# Designing an antibody Fv against carboxymuconolactone decarboxylase

This site on bacterial carboxymuconolactone decarboxylase posed a problem of mixed charge. Acidic and basic side chains lay among small nonpolar patches on helices and a C-terminal tail, and a binder had to compensate for the water it displaced from these polar groups. All structures and binding outcomes here were computed, not measured.

Target sequence: MFDRFEKGLEQRKATLGADYVEANLAKADDFNRPFQEAMTEWCWGFGWGDEAIDAPTRSLMNLAMIGALGKMHEWELHCKGALRNGVTKEQIRAACHIVAIYAGVPAGVDCFRSARKVLEEAGEL

Starting Fv: VH: EVQLVESGGGLVQPGGSLRLSCAASGFKLKFFIISWVRQAPGKGLEWVASIYPIKKKIDYADSVKGRFTISADTSKNTAYLQMNSLRAEDTAVYYCARSDPYFSEIDLWGQGTLVTVSS VL: DIQMTQSPSSLSASVGDRVTITCRASQDIERKLAWYQQKPGKAPKLLIYSASFLQSGVPSRFSGSGSGTDFTLTISSLQPEDFATYYCQQNKIEPYTFGQGTKVEIK

Predicted structure:
């Protein structure tokens, strides 16, 4: 379990961006540090460290699930992470379509808006 | 404070070799693309080589392929440029540069190290 | 390789002037273009990324526009510290080539 913390931290930085993750950890205090550590270990170490699904596929799955939940701040972070993991803008569009089909058109519209923002910042649109 | 510091420049004869170092501080270089960009005296910027250590992706400009080798030692947080078979046209200030793996603009530059290749 | 051509090669301007520099790519690079400022004896500094996004800490008098093959850097009111050489760089296809530079000089 504890060996997965270091592996999880590496995966978190590689996906969400090292500067962003370091800034987030620097802001951790006694109230939220246990959550940050637990999330790094089981989400990023256990979940993302499972080699049965590669990082690009995991990014697409997360975009679909987070989009369906309507967590658009996290969606933008993971959209940037998807691009770092090699997901194409065409695959991101396909993920937005999947959200619209299975979670409803309004959720899909939110995903398209956030995808446009991220892709424009990346010089893709 | 994030920074890149180049070292290893100097005067060398044509056909000689030099090894440049780029020490990163304030961040872990393994998560970024590290590039070498050079500038001949009075001239513009020329991209030379890049490395993305996590993906083991390495690229070279045609002008240096077969003569230069980029590498990284992530345990020392340092990138290297091994320059062999140096020519007069390799004379330049060599900058080390950092980019995000996808958002490829250079957001951090070192101060540069001068390489002079002359007889 | 993608060739990047800047225009003009140099220009003279006065403090307060509006300055426009153009950059043309030899093929479609979408909006994957960055602008850098370099002062003599110094390393370049990023000004604009993805054609039009201002880097943190860069004054708002700098702006970028364009997509595809034609791009523009604009300085709305030139300041004394803006006399420098400006470079564009495409980041769509390796090798990530630079323009030849535009020197902005005091008139």
């Amino acid at each position: 379990m504890f060996d997965r913390f270091e592996k999880g931290l590496e995966q978190r930085k590689a996906t969400l961006g090292a500067d962003y993750v370091e800034a987030n950890l620097a802001k951790a205090d006694d109230f939220n540090r246990p959550f940050q550590e637990a999330m790094t270990e089981w989400c990023w170490g256990f979940g993302w460290g499972d080699e049965a699904i590669d990082a690009p596929t995991r990014s697409l799955m997360n975009l679909a699930m987070i989009g369906a939940l309507g967590k658009m701040h996290e969606w933008e972070l993971h959209c940037k992470g998807a691009l770092r993991n090699g997901v194409t803008k065409e695959q991101i569009r396909a993920a937005c379509h999947i959200v619209a089909i299975y979670a409803g058109v309004p959720a899909g519209v939110d995903c398209f808006r956030s995808a446009r923002k991220v892709l424009e910042e990346a010089g893709e649109l | 404070e994030v920074q890149l510091v180049e070292s290893g420049g100097g005067l060398v004869q044509p056909g000689g070799s030099l090894r440049l170092s780029c020490a990163a501080s304030g961040f872990k270089l393994k998560f970024f693309i590290i590039s070498w960009v050079r500038q001949a005296p009075g001239k513009g910027l020329e991209w030379v080589a890049s490395i993305y250590p996590i993906k083991k992706k390495i690229d070279y400009a045609d002008s240096v392929k077969g003569r230069f080798t980029i590498s990284a030692d992530t345990s020392k947080n340092t990138a290297y440029l091994q320059m062999n078979s140096l020519r007069a046209e390799d004379t330049a200030v060599y900058y080390c540069a950092r980019s995000d793996p996808y958002f490829s603009e250079i957001d951090l530059w070192g101060q540069g190290t001068l390489v002079t290749v002359s007889s | 390789d993608i060739q990047m051509t800047q225009s003009p090669s140099s220009l003279s301007a006065s403090v307060g002037d509006r300055v426009t520099i153009t950059c043309r790519a030899s093929q479609d690079i979408e909006r994957k273009l960055a602008w850098y400022q370099q002062k003599p004896g110094k390393a370049p500094k990023l000004l604009i990324y993805s054609a039009s996004f201002l880097q943190s800490g860069v004054p708002s008098r700098f702006s970028g526009s364009g997509s595809g093959t034609d791009f523009t850097l604009t300085i709305s009111s030139l300041q004394p510290e803006d006399f420098a050489t400006y470079y564009c760089q495409q980041n769509k296809i390796e090798p990530y080539t630079f323009g030849q530079g535009t020197k902005v000089e005091i008139k």

Residues were numbered sequentially along each chain, not by an antibody scheme.

## Round 1: light-chain Phe53

The replacement evaluated was light-chain phenylalanine 53 to tyrosine, and the result was predicted to bind about as tightly as the starting design. Either ring in this CDR-L2 position lay against target Glu120 and Glu121, so the added hydroxyl apparently offered little. The starting design remained the running best.

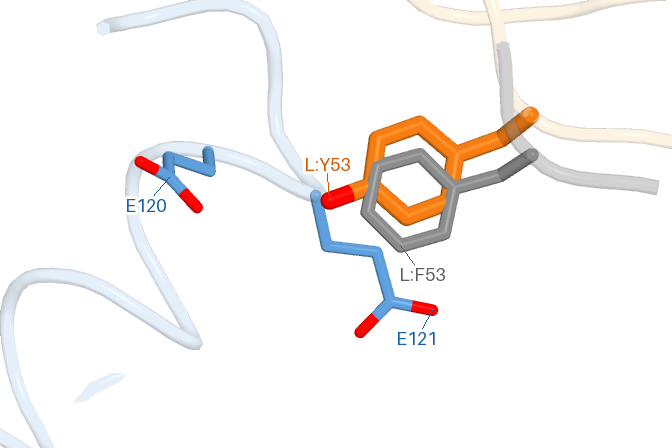
Light-chain phenylalanine 53 to tyrosine beside target Glu120 and Glu121, with the old side chain gray, the new one orange and target residues blue. Each close-up shows one of several predicted models, with close polar atoms joined by dashes; the text goes by what most predictions agree on, which may be fewer bonds.

## Round 2: heavy-chain Asp100, light-chain Lys32

Given heavy-chain aspartate 100 to arginine and light-chain lysine 32 to proline, binding was expected to be greatly diminished. Heavy-chain Asp100 in CDR-H3 had formed a salt bridge with target Arg84, and light-chain Lys32 in CDR-L1 with target Glu124. The variant could not be placed reliably and was dropped. Arginine may have repelled Arg84, while proline removed a charge and constrained its loop, but the effects were not separable.

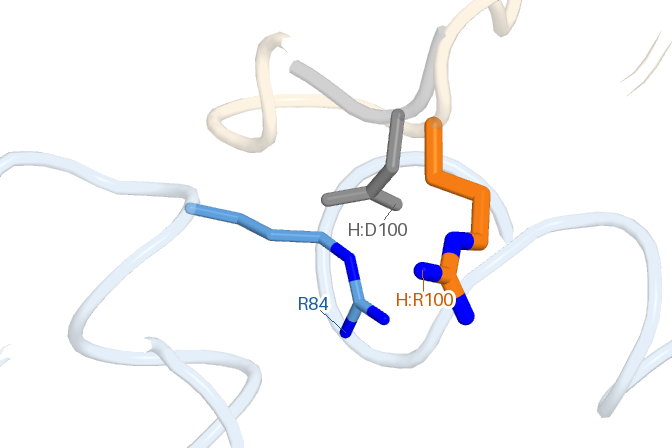
Heavy-chain aspartate 100 to arginine near target Arg84, overlaid on the earlier pose.

## Round 3: heavy-chain Phe32 and Asp100

Carrying heavy-chain phenylalanine 32 to methionine and aspartate 100 to isoleucine, the binder fell far below the running best in predicted binding. The CDR-H1 phenylalanine had rested on target Ala18, and isoleucine could not reproduce the aspartate's pairing with target Arg84. Either loss might have mattered, but no dependable structure emerged, and neither replacement was kept.

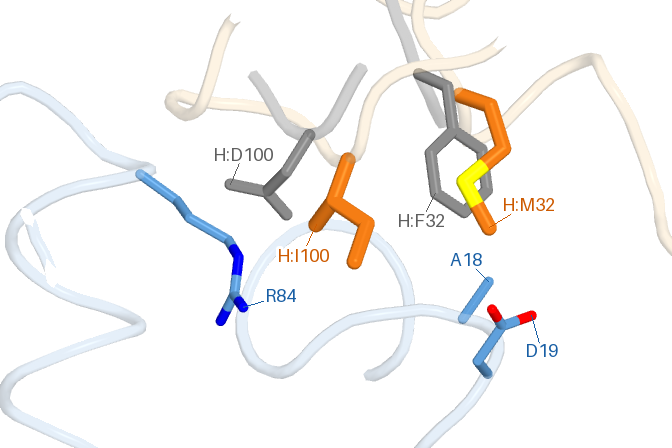
Heavy-chain phenylalanine 32 to methionine and aspartate 100 to isoleucine, with target Ala18, Asp19 and Arg84.

## Round 4: heavy-chain Tyr102, light-chain Tyr49

Applied to the running best, heavy-chain tyrosine 102 to proline and light-chain tyrosine 49 to leucine were predicted to be roughly binding-neutral. In CDR-H3, proline retained contact with target Leu83 and Arg84 but gave up Ala122 and Glu124. The framework tyrosine had only grazed target Glu121, and leucine made no lasting contact.

The salt bridges from heavy-chain Arg98 to target Asp19 and heavy-chain Asp100 to target Arg84 disappeared. New hydrogen bonds may have compensated: heavy-chain Lys55 reached target Asn85, and heavy-chain Pro101 made a backbone bond with target Arg84. The running best was unchanged.

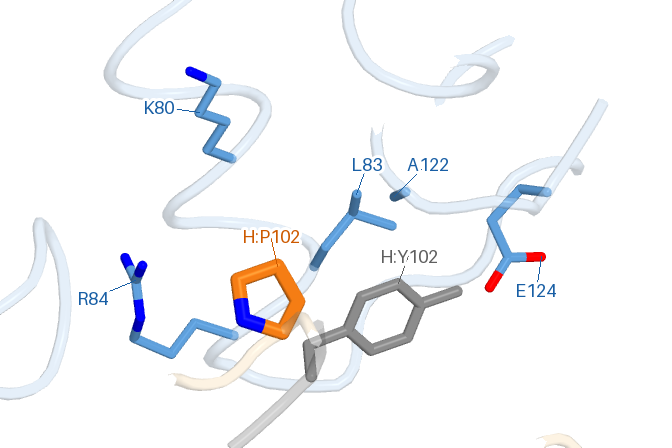
Heavy-chain tyrosine 102 to proline among target Lys80, Leu83, Arg84, Ala122 and Glu124.

## Round 5: light-chain Lys32

Light-chain lysine 32 to alanine was evaluated alone, and gave a far looser predicted binder. The lysine had hydrogen-bonded to the backbone of target Ala122, lain along Gly123 and Glu124, and paired with the Glu124 carboxylate. The variant had no credible binding mode, probably because alanine lacked the reach and charge to hold this tail. Lysine stayed.

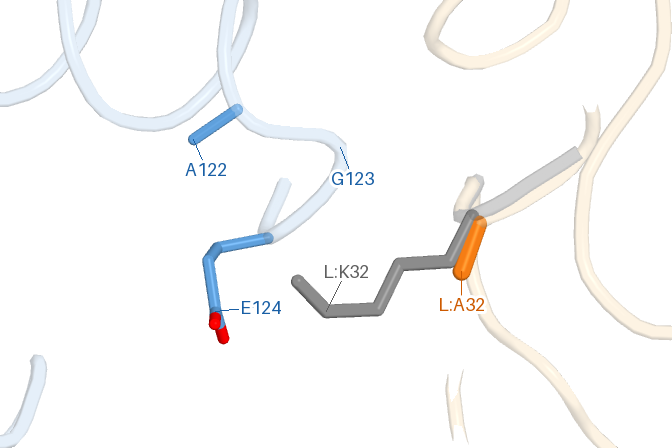
Light-chain lysine 32 to alanine, overlaid on the earlier pose beside target Ala122, Gly123 and Glu124.

## Round 6: heavy-chain Lys55, light-chain Lys32

With heavy-chain lysine 55 to glutamine and light-chain lysine 32 to alanine, much weaker binding was expected. Heavy-chain Lys55 in CDR-H2 had only brushed target Asn85. The complex was again uncertain, and since the alanine alone had produced a large loss, little could be learned about glutamine. Both were discarded.

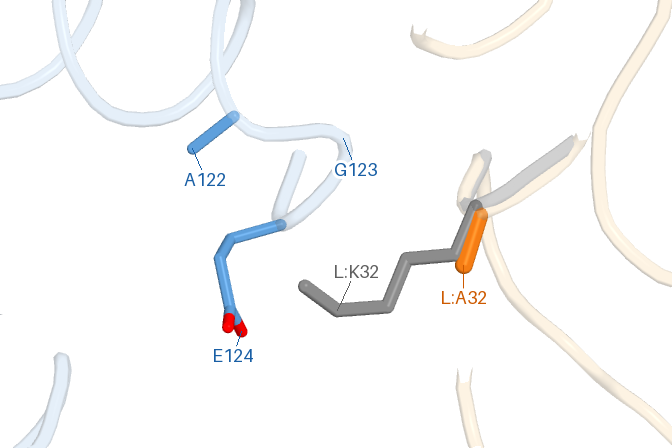
Light-chain lysine 32 to alanine near target Ala122, Gly123 and Glu124, superimposed on the earlier pose.

## Round 7: light-chain Phe53

The binder carrying light-chain phenylalanine 53 to arginine outperformed the running best in predicted binding, and took its place. Arginine lay against target Glu121 and no longer against Glu120. No salt bridge appeared, although a positive charge plausibly suited this acidic stretch.

Elsewhere, heavy-chain Ile54 gained contact with target Ala14, and heavy-chain Lys55 hydrogen-bonded to target Asn85. Heavy-chain Tyr102 left target Glu124 and met Lys80, while heavy-chain Arg98 lost its bridge to target Asp19. The gain may therefore have reflected a wider adjustment.

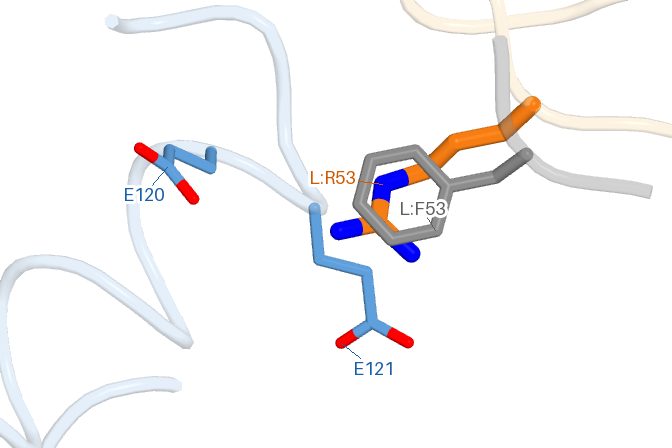
Light-chain phenylalanine 53 to arginine beside target Glu120 and Glu121.

## Round 8: heavy-chain Phe32, light-chain Tyr49

Together, heavy-chain phenylalanine 32 to proline and light-chain tyrosine 49 to arginine strongly disfavored modelled binding. The phenylalanine had only skimmed target Ala18 and Asp19, and the tyrosine target Glu121. Neither new residue made a persistent contact, and heavy-chain Lys55 lost its hydrogen bond to target Asn85. These small changes did not explain so large a drop, though proline may have distorted CDR-H1. The pair was rejected.

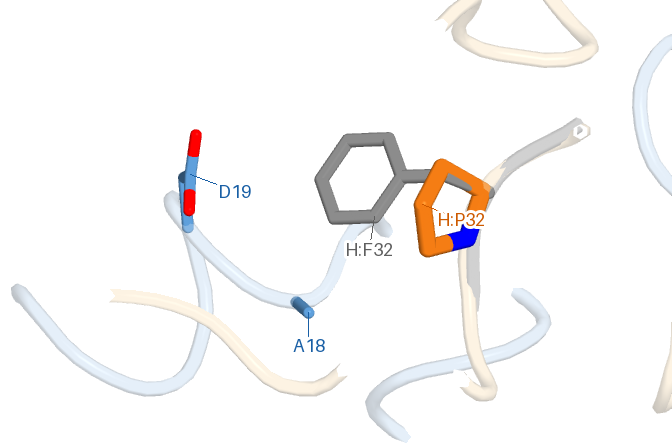
Heavy-chain phenylalanine 32 to proline near target Ala18 and Asp19.

## Round 9: light-chain Arg31 and Lys32

Under evaluation were light-chain arginine 31 to serine and lysine 32 to threonine, which yielded a much looser predicted binder. The arginine had lain along target Gly123 and Leu125 and hydrogen-bonded to their backbones, next to the lysine's salt bridge with target Glu124. No trustworthy complex resulted, and the running best stood. Short neutral side chains probably could not hold the tail, although losing the lysine might have been enough.

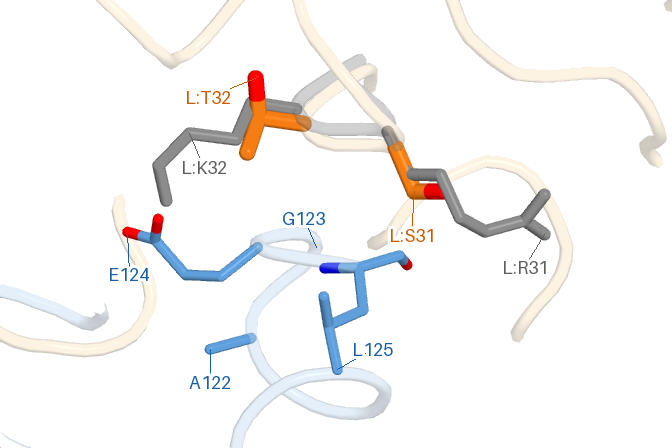
Light-chain arginine 31 to serine and lysine 32 to threonine, overlaid on the earlier pose along target Ala122 to Leu125.

## Round 10: heavy-chain Phe31 and Tyr102

Given heavy-chain phenylalanine 31 to isoleucine and tyrosine 102 to arginine, expected binding fell sharply. The phenylalanine had covered target Glu10, Lys13, Ala14 and Ala18. The tyrosine had nestled among target Lys80, Leu83, Arg84 and Ala122, hydrogen-bonding to Glu121 and the Val118 backbone. The variant's position was unresolved, so lost aromatic packing and repulsion from target Lys80 and Arg84 remained only possible causes. Both rings were retained.

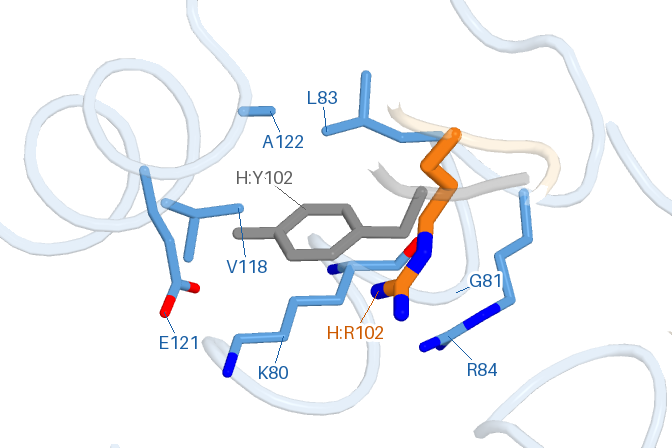
Heavy-chain tyrosine 102 to arginine, overlaid on the earlier pose among target Lys80, Leu83, Arg84, Val118 and Glu121.

## Round 11: heavy-chain Asp100 and Tyr102

Bearing heavy-chain aspartate 100 to phenylalanine and tyrosine 102 to leucine, the binder greatly underperformed the running best in predicted binding. These nonpolar side chains could supply neither the salt bridge to target Arg84 nor the hydrogen bonds to target Val118 and Glu121. That may be why no convincing arrangement was found. Neither was carried forward.

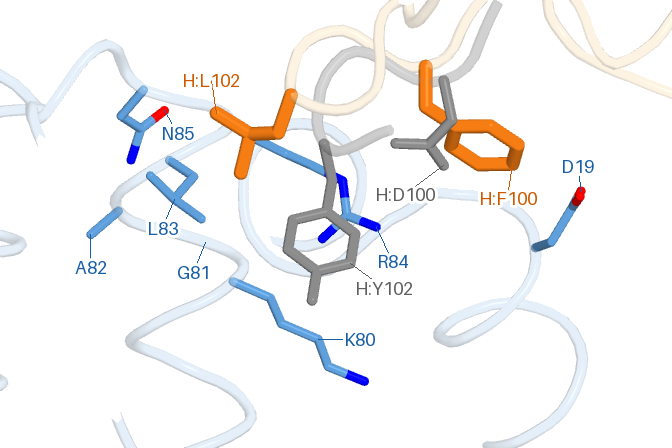
Heavy-chain aspartate 100 to phenylalanine and tyrosine 102 to leucine, overlaid on the earlier pose near target Asp19 and Lys80 to Asn85.

## Round 12: heavy-chain Lys55 and Glu105

Applied to the running best, heavy-chain lysine 55 to arginine and glutamate 105 to serine favored predicted binding, and both were kept. The lysine's hydrogen bond to target Asn85 gave way to glancing contact with Arg84, Asn85 and Gly86. Heavy-chain position 105 had no stable target contact before or after. The contacts did not explain the gain, though removing a negative charge could have acted at a distance.

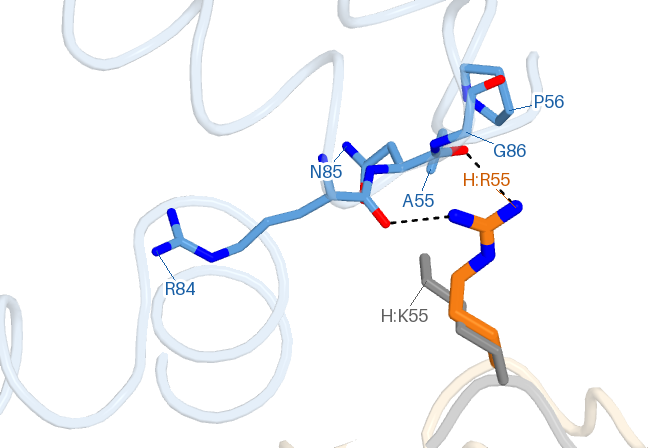
Heavy-chain lysine 55 to arginine near target Arg84, Asn85 and Gly86.

## Round 13: heavy-chain Phe103, light-chain Arg53

This round evaluated heavy-chain phenylalanine 103 to leucine with light-chain arginine 53 to tyrosine, and the result was predicted to bind more loosely. Leucine preserved the contact with target Glu121, and tyrosine touched both Glu120 and Glu121. Light-chain Lys32 gained packing against target Glu124 but lost a backbone hydrogen bond to Gly123. These exchanges singled out neither replacement, and the running best stood.

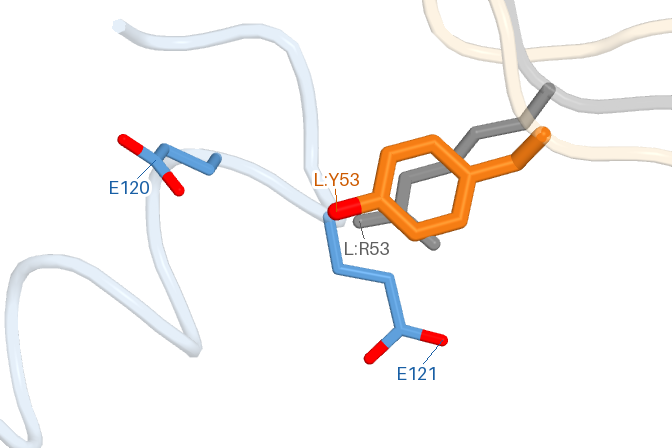
Light-chain arginine 53 to tyrosine beside target Glu120 and Glu121.

## Round 14: heavy-chain Lys28, light-chain Arg53

Given heavy-chain lysine 28 to aspartate and light-chain arginine 53 to tyrosine, binding was expected to improve, and this became the running best. The tyrosine and light-chain Lys32 changed contacts as in round 13, and heavy-chain Lys30 lost packing against target Glu10. Neither residue at heavy-chain position 28 engaged the target steadily, so the contacts left the gain unexplained. Because the same tyrosine accompanied both a loss and a gain, its partner replacements probably made the difference.

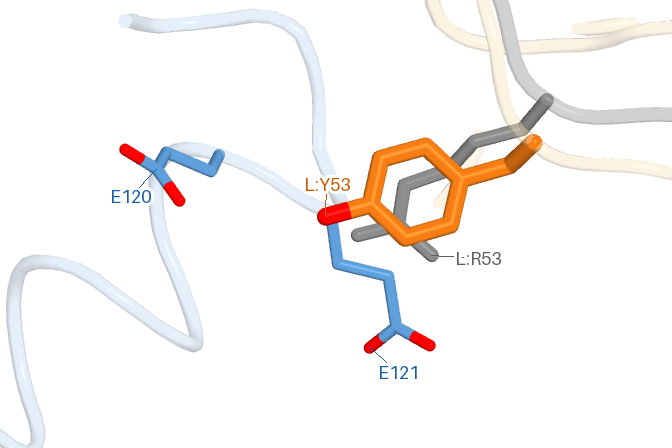
Light-chain arginine 53 to tyrosine, with target Glu120 and Glu121.

## Round 15: heavy-chain Asp107, light-chain Glu30

Carrying heavy-chain aspartate 107 to glutamate and light-chain glutamate 30 to leucine, the binder roughly matched the running best in predicted binding. Light-chain Glu30 had paired with target Lys89 while sitting near the like-charged Glu124. Leucine removed both attraction and repulsion and rested on target Glu124, perhaps an even trade. Heavy-chain position 107 still made no lasting contact, although heavy-chain Arg98 regained its bridge to target Asp19. Neither replacement was adopted.

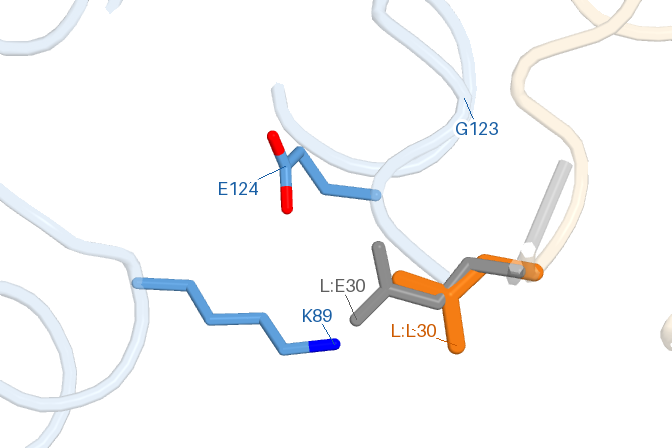
Light-chain glutamate 30 to leucine near target Lys89, Gly123 and Glu124.

## The resulting design

The overall best came from round 14 and was predicted to bind far better than the start. It carried heavy-chain lysine 28 to aspartate, lysine 55 to arginine and glutamate 105 to serine, plus light-chain phenylalanine 53 to tyrosine.

Final Fv: VH: EVQLVESGGGLVQPGGSLRLSCAASGFDLKFFIISWVRQAPGKGLEWVASIYPIRKKIDYADSVKGRFTISADTSKNTAYLQMNSLRAEDTAVYYCARSDPYFSSIDLWGQGTLVTVSS VL: DIQMTQSPSSLSASVGDRVTITCRASQDIERKLAWYQQKPGKAPKLLIYSASYLQSGVPSRFSGSGSGTDFTLTISSLQPEDFATYYCQQNKIEPYTFGQGTKVEIK

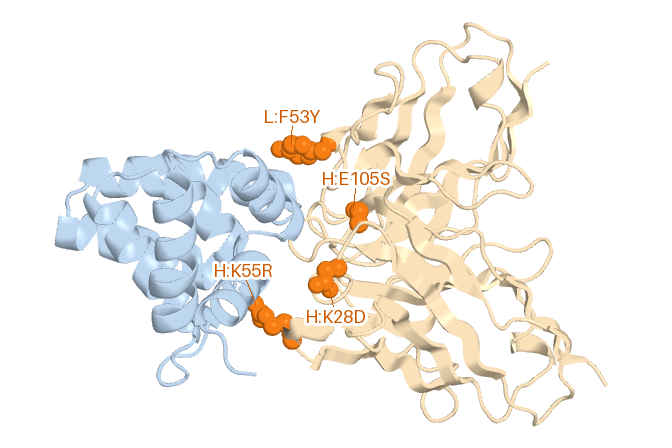
The whole final complex, with the target pale blue, the binder pale orange and side chains that differ from the start as orange spheres.

## What this target wanted

The predictions most clearly favored a long, positive side chain at light-chain position 32, where lysine held target Glu124 and the Ala122 backbone. Light-chain Arg31 and Ser50 added hydrogen bonds to the nearby target backbone. Light-chain position 53, against target Glu121, accepted an aromatic ring or arginine, with arginine ahead when tested alone.

On the heavy chain, the favored design placed aromatic Phe31 on the target helix spanning Glu10 to Ala18, with basic Lys30 paired to target Glu10. Acidic Asp100 met target Arg84, Tyr102 combined packing near target Leu83 with hydrogen bonding, and Phe103 lay on target Glu121. In the final model, heavy-chain Arg55 hydrogen-bonded to target Asn85. Charge changes outside the contact surface also accompanied gains, but were never isolated.

The predictions argued against short, neutral residues at light-chain position 32. Every variant replacing heavy-chain Phe31, Phe32 or Asp100 also fared far worse, although each carried another replacement. Heavy-chain Tyr102 called for similar caution with arginine or leucine, yet round 4 suggested that its ring, and even the Asp100 salt bridge, could be spared when other contacts formed.